Nanobody swaps against the SUI1 homolog

The target is the protein translation factor SUI1 homolog, and the binder is a 125-residue nanobody (VHH).

Target sequence: MKICDVCGLPEELCVCEEIAREVQTLKVYTVRRRFGKVMTIIEGIDEHDIDIKELTKILKARCACGGTAKKGQIELQGDHKKKVKEVLADMGFSSDTIEIR

Starting nanobody: AVQLQASGGGFVQPGGSLRLSCAASGFTISEYNMGWFRQAPGKEREFVSAINYVVHRAYYADSVKGRFTISRDNSKNTVYLQMNSLRAEDTATYYCAATSDYSIRLYNPDEADYWGQGTQVTVSS

Folding the sequences together gives this model.
Amino acid sequence: MKICDVCGLPEELCVCEEIAREVQTLKVYTVRRRFGKVMTIIEGIDEHDIDIKELTKILKARCACGGTAKKGQIELQGDHKKKVKEVLADMGFSSDTIEIR
Amino acid sequence: AVQLQASGGGFVQPGGSLRLSCAASGFTISEYNMGWFRQAPGKEREFVSAINYVVHRAYYADSVKGRFTISRDNSKNTVYLQMNSLRAEDTATYYCAATSDYSIRLYNPDEADYWGQGTQVTVSS
């Protein structure tokens, strides 16, 4: 019986990969606001695993836009779904952990 | 001035454990990717482990997975490498490294902006 090197459980019982994937799924989508403004929302941010202030700073710089962070959520001015996906990929998020809507 | 001060090395028997520390000054590690490299005499400096400052994700060389754990304490401005189940082939000078580019995972020595002076780890019976 082969034992997982990380958690010490038999591999048949090991859920390390599934737990990590579930915790790190981010949702990226746009919403329309008043006066026709489009905003890009990033939600599902676990602030224990992700420094939301640093992520917001990086996203605002790369998208050249305004934005704010709330609990577990970032809001950017404009439609930046493509650039947000690129930045998250550069940080090691796989396509399986990012849901673009 | 930017400095990385690595410590915690020493002599240990095979199967033993050591914890390395890398204290940073002149910058805050909360804004830097941090990592560990090692170099044995006559060999090239090689990647051991790194941790991303934005997503707090750790990466490991295959040769150390399951035995080494990188961590950080932003309040002490220090990165750690917990080394368990040490083997003779882990004998090397261990260097900590840093880069401010969030897109650089610090897999290659050429990617580091700053280096520590290193701490010696010797695994021998």

The site is mostly helical. It combines the target's nonpolar Leu55, Ile58, Val87 and Met91 with charged residues such as Glu54, Lys57, Arg62 and Asp90, and takes in two loop segments, Asp49 to Asp51 and Gly92 to Phe93.

All structures and binding effects here are computed, and none is measured at the bench. Each mutant is built on the parent sequence, meaning the best design so far, and compared with it. Numbering runs sequentially along each chain, with no antibody scheme. The starting nanobody cannot be placed on the target with confidence.

Val55→Thr in CDR2, against the parent sequence: predicted binding is worse. The swap trades a methyl for a hydroxyl at nearly the same size. Neither design docks reliably, so no contact explains the loss, and the starting sequence stays.

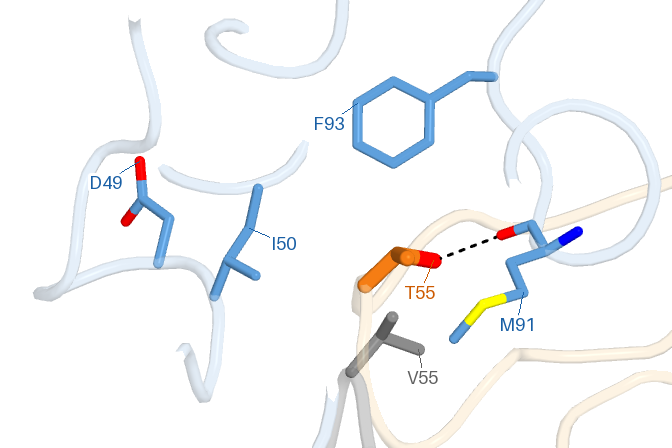
Val55→Thr with target Asp49, Ile50, Met91 and Phe93, showing the old side chain in gray, the new one in orange and target residues in blue. Dashes in these pictures mark polar contacts in a single prediction; the description keeps to bonds found in a majority of the models.

The next mutant carries Val54→Asn, Val55→Trp and Tyr59→Ser; modelled binding is diminished. CDR2 takes on an amide and a bulky indole and gives up a phenol ring. The binding mode is still unresolved, and the three effects cannot be separated.

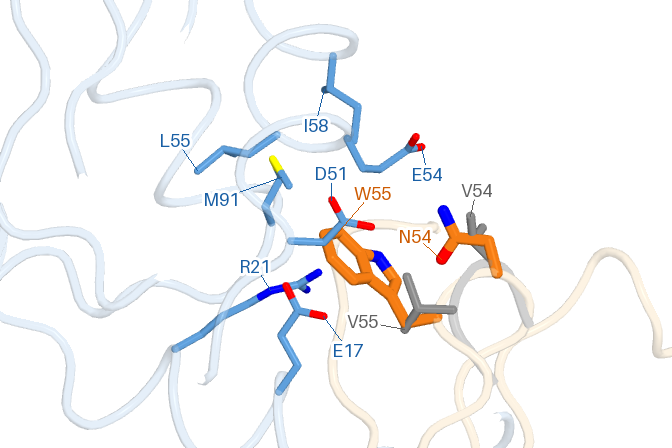
Val54→Asn and Val55→Trp with target Asp51, Glu54, Leu55, Ile58 and Met91, the old binder overlaid on the new pose.

The variant with Val55→Arg, His56→Arg and Arg105→Gly is expected to bind the target worse. It adds two long cations to CDR2 and removes one from CDR3, where glycine also loosens the backbone. The site offers carboxylates, but no dependable pose shows the arginines pairing with them.

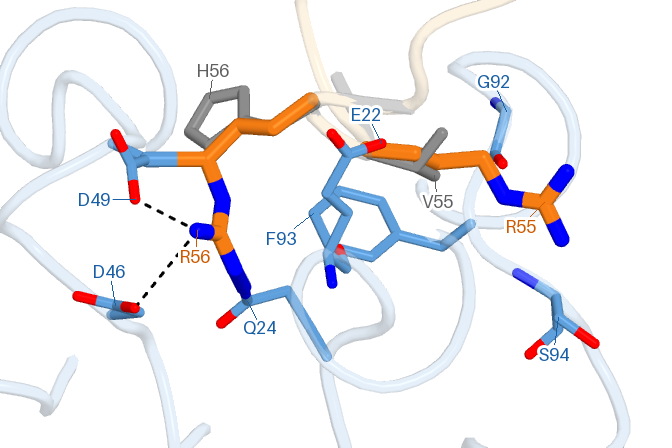
Val55→Arg and His56→Arg with target Glu22, Asp46, Asp49 and Phe93, the old binder overlaid on the new pose.

Against the parent sequence, Arg105→Ile alone is predicted to make a poorer binder. A flexible, charged CDR3 side chain becomes branched and nonpolar. Placement is uncertain before and after, so the cause stays open.

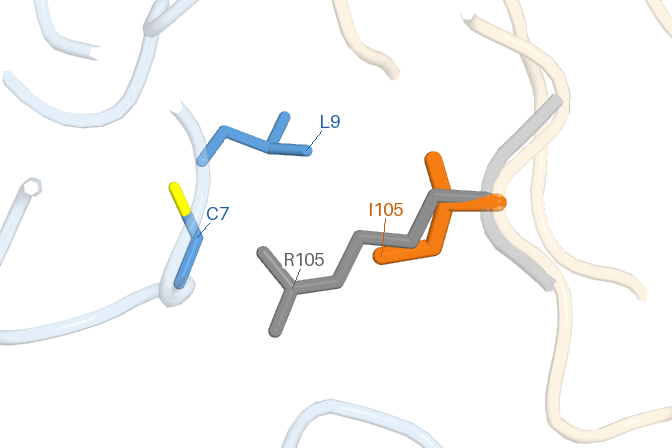
Arg105→Ile with target Cys7 and Leu9, the old binder overlaid on the new pose.

Asn52→Gln, Tyr53→Trp and His56→Tyr, against the parent sequence: predicted binding is about equivalent. This mutant does settle into a pose. Its Gln52 hydrogen-bonds to the backbone of target Met91, and its Trp53 lies against target Glu54 and hydrogen-bonds to it. Binder Tyr56 rests along the target loop from His48 to Asp51, pairing backbone to backbone with Asp49. These contacts bring no clear gain, and the swaps are not kept.

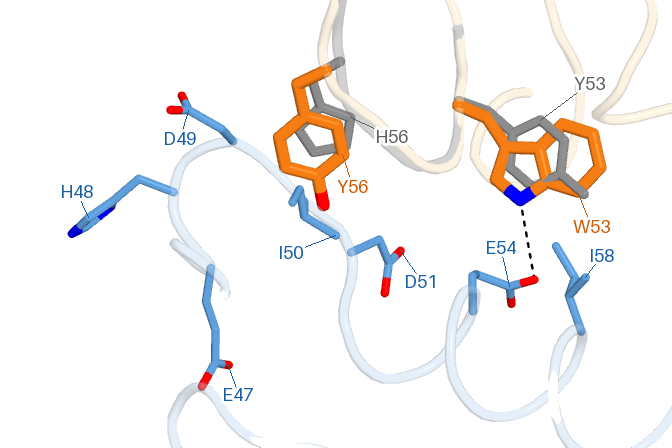
His56→Tyr and Tyr53→Trp with target Glu47 to Asp51, Glu54 and Ile58, the old binder overlaid on the new pose.

With Tyr102→Glu in CDR3, computed binding is diminished. An aromatic ring gives way to a carboxylate, which may suit a partly nonpolar, partly acidic site poorly. Neither design has a pose firm enough to check that idea.

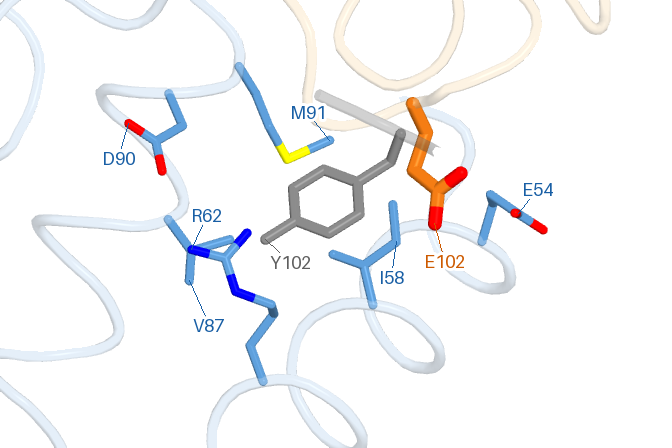
Tyr102→Glu with target Ile58, Arg62, Val87, Asp90 and Met91.

The Tyr53→Ser, Val54→Met and Val55→Arg variant is expected to bind worse. CDR2 loses a ring, and two compact valines become long, flexible side chains. There are no trustworthy contacts to interpret, and the starting nanobody remains the parent sequence.

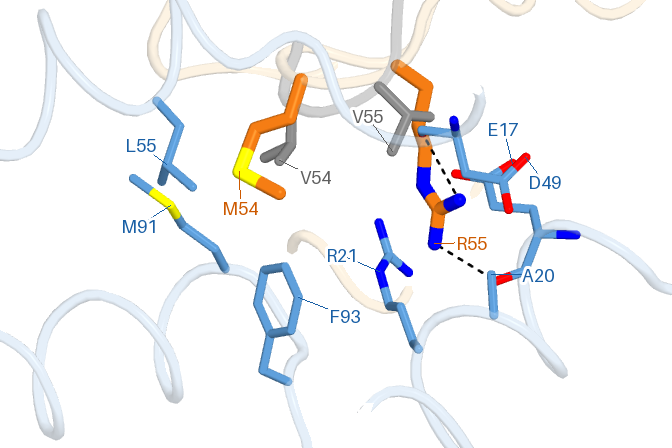
Val54→Met and Val55→Arg with target Glu17, Arg21, Asp49, Leu55 and Phe93, the old binder overlaid on the new pose.

Against the parent sequence, Ser30→Arg, Arg57→Trp and Arg105→Ile are predicted to make a better binder. Where the parent has no defined pose, all three CDRs now engage. Binder Arg30 in CDR1 forms a salt bridge with target Asp51 and leans on Glu54. Binder Trp57 spreads its indole over target Arg21, Gly92 and Phe93, and binder Ile105 meets target Leu9.

Charge pairing and nonpolar burial plausibly anchor the complex together. Arg105→Ile is unfavorable alone, which suggests that the gain needs at least one of the other swaps. All three are carried forward.

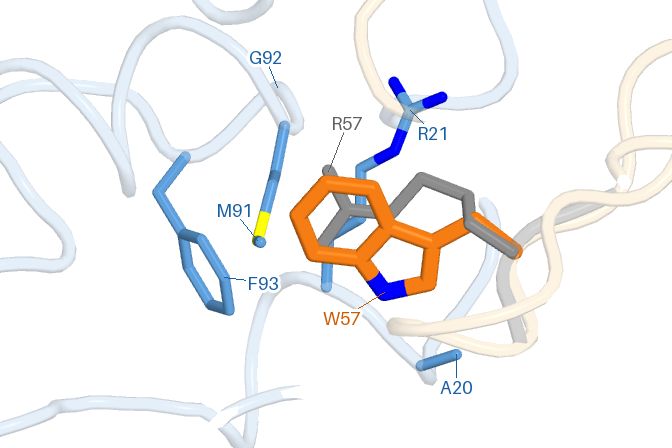
Arg57→Trp with target Arg21, Met91, Gly92 and Phe93, the old binder overlaid on the new pose.

Val54→Tyr, Tyr59→Arg and Tyr102→Phe, against the new parent sequence: predicted binding is far worse. In the parent, Val54 nestles against target Leu55 and Met91 and shares a backbone hydrogen bond with Asp51, while binder Tyr59 touches target Leu9. Binder Tyr102 covers target Ile58, Val87 and Met91 and hydrogen-bonds to Arg62. The mutant no longer docks reliably. Crowding at 54, new charge at 59 or the missing hydroxyl at 102 could each contribute.

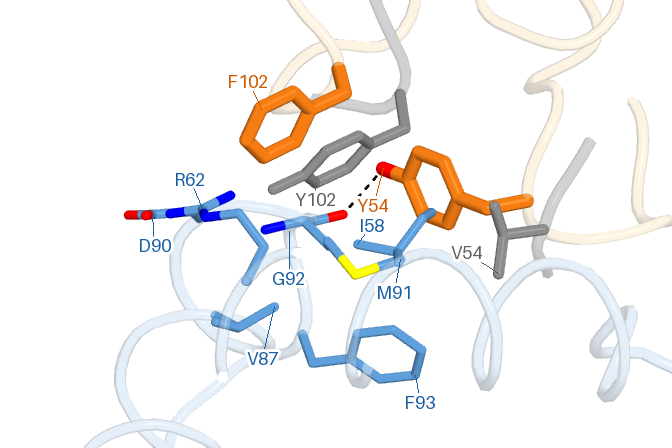
Val54→Tyr and Tyr102→Phe with target Ile58, Arg62, Val87, Met91 and Phe93.

The next mutant combines Val54→Glu, Tyr59→Phe and Tyr107→Ser; modelled binding is sharply diminished, and the pose becomes uncertain. Glutamate would put a charge where valine meets target Leu55 and Met91, and serine removes the ring that contacts target Leu13. Phenylalanine keeps a ring for target Leu9 and looks the mildest change, though no swap is isolated.

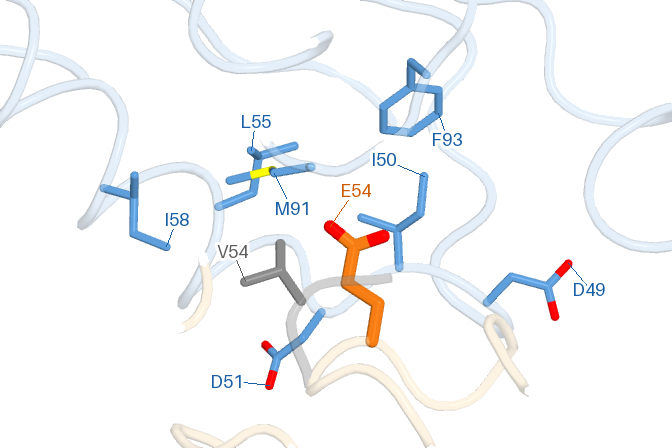
Val54→Glu with target Asp51, Leu55, Ile58 and Met91, the variant overlaid on the earlier design's pose.

Val55→Thr, now made on the parent sequence carrying Arg30, Trp57 and Ile105, is expected to bind far worse. Here the valine sits against target Ile50 and Phe93, and with threonine no convincing pose remains. A likely reason is the cost of taking a hydroxyl out of water and placing it between two nonpolar side chains.

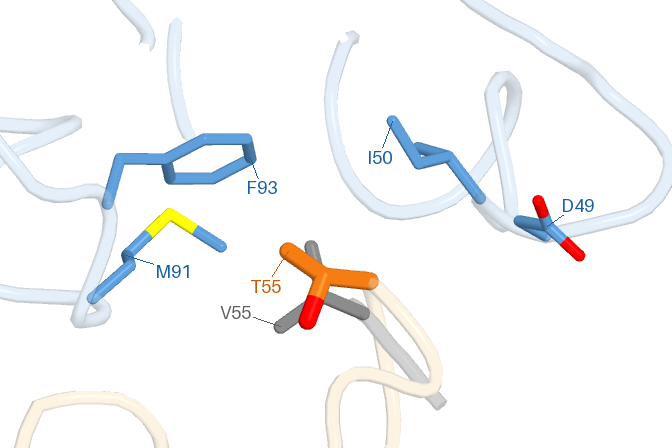
Val55→Thr with target Asp49, Ile50, Met91 and Phe93.

Against the parent sequence, Thr28→Ser, Asn52→His and Ile104→Lys are predicted to make a better binder. Binder Asn52 has no lasting target contact, whereas the histidine ring rests on target Met91. Positions 28 and 104 make no consistent contact before or after. His52 is therefore the most visible candidate for the gain, although the swaps arrive together.

Nearby contacts also adjust. Binder Tyr102 reaches target Asp90, binder Val55 leaves target Ile50, and binder His56 loses its backbone hydrogen bond with target Asp49. All three swaps join the parent sequence.

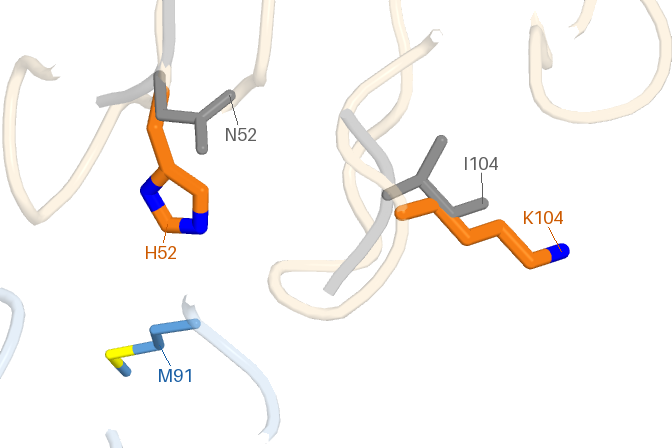
Asn52→His and Ile104→Lys with target Met91.

His52→Glu, against the parent sequence: predicted binding is worse. Glutamate only grazes target Met91, and a carboxylate is probably a poorer partner for methionine than the flat histidine ring. Binder His56 gains hydrogen bonds to the backbone of target His48 and Asp49, apparently too little to compensate. His52 stays.

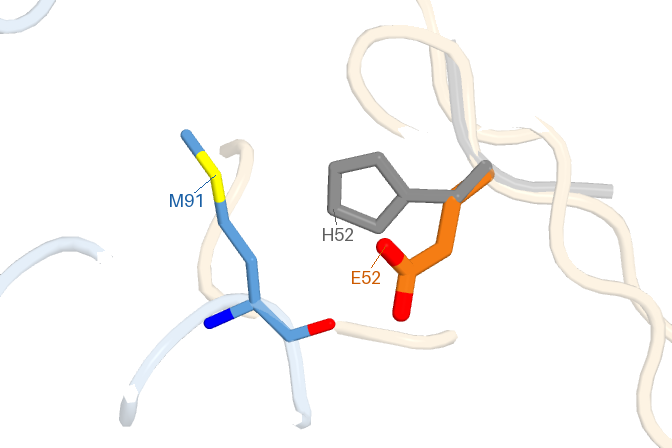
His52→Glu with target Met91.

With His52→Phe, Tyr53→Asp and Val55→Tyr, computed binding is greatly diminished. In the parent, His52 contacts target Met91, Tyr53 contacts target Ile58, and Val55 contacts target Met91 and Phe93. The mutant has no settled position. A charge facing Ile58 or oversized rings near Met91 could disrupt this nonpolar fit, but their shares are unknown.

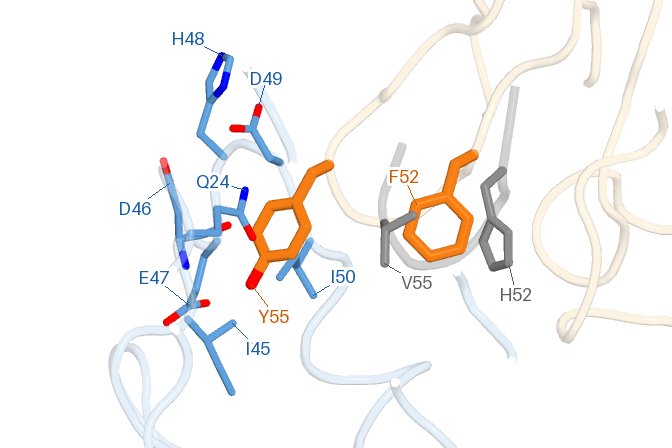
Val55→Tyr and His52→Phe with target Gln24 and Ile45 to Ile50, the variant overlaid on the earlier design's pose.

Val55→Thr, made on the parent sequence that now also carries Ser28, His52 and Lys104, is expected to bind better. Threonine keeps the contact with target Phe93 and gives up Met91, while neighboring binder His56 gains a hydrogen bond to the backbone of target Asp49.

The same swap is unfavorable in both earlier backgrounds, so context matters. Position 55 no longer presses on target Ile50 in this parent, which may leave a less enclosed spot where a hydroxyl is tolerated. Thr55 is carried forward.

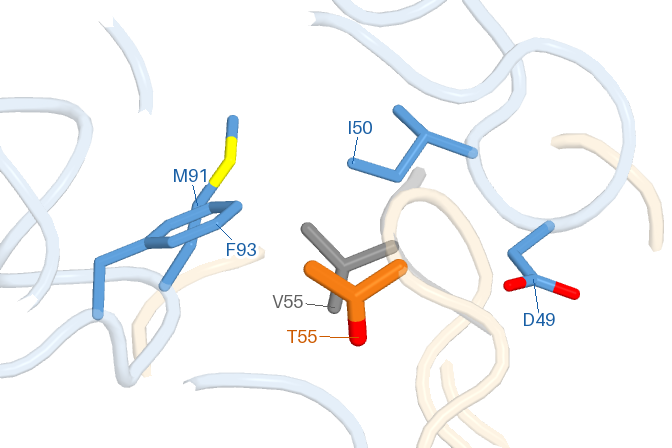
Val55→Thr with target Asp49, Ile50, Met91 and Phe93.

Against the parent sequence, Arg30→Ser, His56→Phe and Trp57→Arg are predicted to make a poorer binder. Binder Arg30 forms salt bridges with target Asp51 and Glu54, which serine scarcely reaches. Binder Phe56 lies along target His48 to Asp51 but lacks histidine's hydrogen bond to Asp49. Binder Arg57 hydrogen-bonds to the backbone of target Gly92, replacing the indole's packing over Gly92 and Phe93.

The pose shifts, bringing binder Tyr53 against target Glu54. The new contacts seem not to repay those lost, and the parent sequence stands.

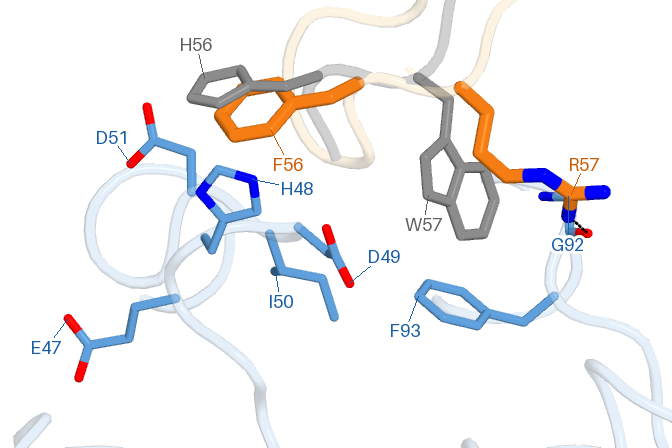
Trp57→Arg and His56→Phe with target Glu47 to Asp51, Gly92 and Phe93.

Tyr102→Phe alone, against the parent sequence: predicted binding is far worse. The tyrosine lies across target Ile58, Val87, Asp90 and Met91 and hydrogen-bonds to Arg62. Only the hydroxyl is removed, yet the nanobody can no longer be placed reliably. This suggests that the bond to Arg62 helps hold the ring on its patch. The same loss may contribute to the result for the earlier triple mutant containing this swap.

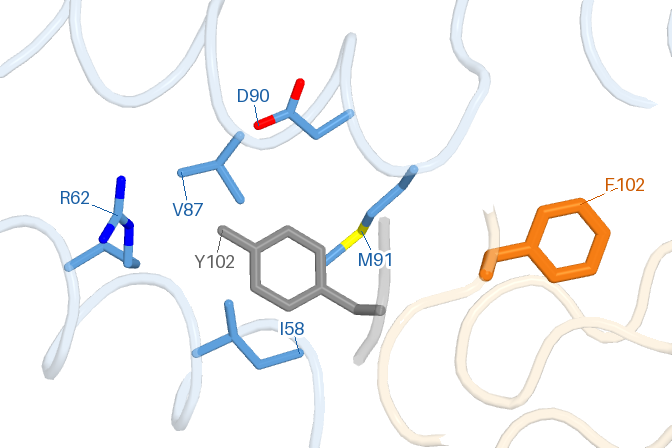
Tyr102→Phe with target Ile58, Arg62, Val87, Asp90 and Met91, the variant overlaid on the earlier design's pose.

The best design overall carries Thr28→Ser, Ser30→Arg, Asn52→His, Val55→Thr, Arg57→Trp, Ile104→Lys and Arg105→Ile. It is predicted to bind far better than the start, with moderate confidence in the modelled interface.

Final sequence: AVQLQASGGGFVQPGGSLRLSCAASGFSIREYNMGWFRQAPGKEREFVSAIHYVTHWAYYADSVKGRFTISRDNSKNTVYLQMNSLRAEDTATYYCAATSDYSKILYNPDEADYWGQGTQVTVSS

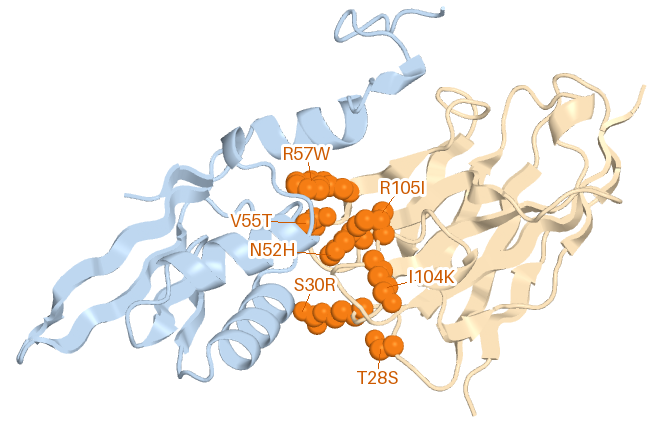
The whole final complex, with the target in pale blue, the binder in pale orange and side chains that differ from the start as orange spheres.

The predictions favor a binder that covers the target's nonpolar patch around Met91 and secures its edges with polar contacts. In CDR3, that means tyrosine at 102, with a ring for the patch and a hydroxyl for target Arg62, alongside binder Ser103 against target Asp90. In CDR1, Arg30 pairs with target Asp51 and Glu54. Binder Glu31 pairs with target Lys57, though it also sits near the like charge of target Glu54.

In CDR2, the favored arrangement has histidine at 52 on target Met91, an aromatic ring at 53 on target Ile58, and tryptophan at 57 over target Gly92 and Phe93. A compact valine at 54 fits against target Leu55 and Met91, and histidine at 56 bonds to the backbone of target Asp49. Position 55 suits a small branched side chain, with threonine favored only in the background where it has moved off target Ile50.

Single swaps argue against glutamate at 52 and against phenylalanine or glutamate at 102. Combined swaps argue, less directly, against acids at 53 or 54, bulky residues at 54 or 55, and giving up Arg30, His56 and Trp57 together.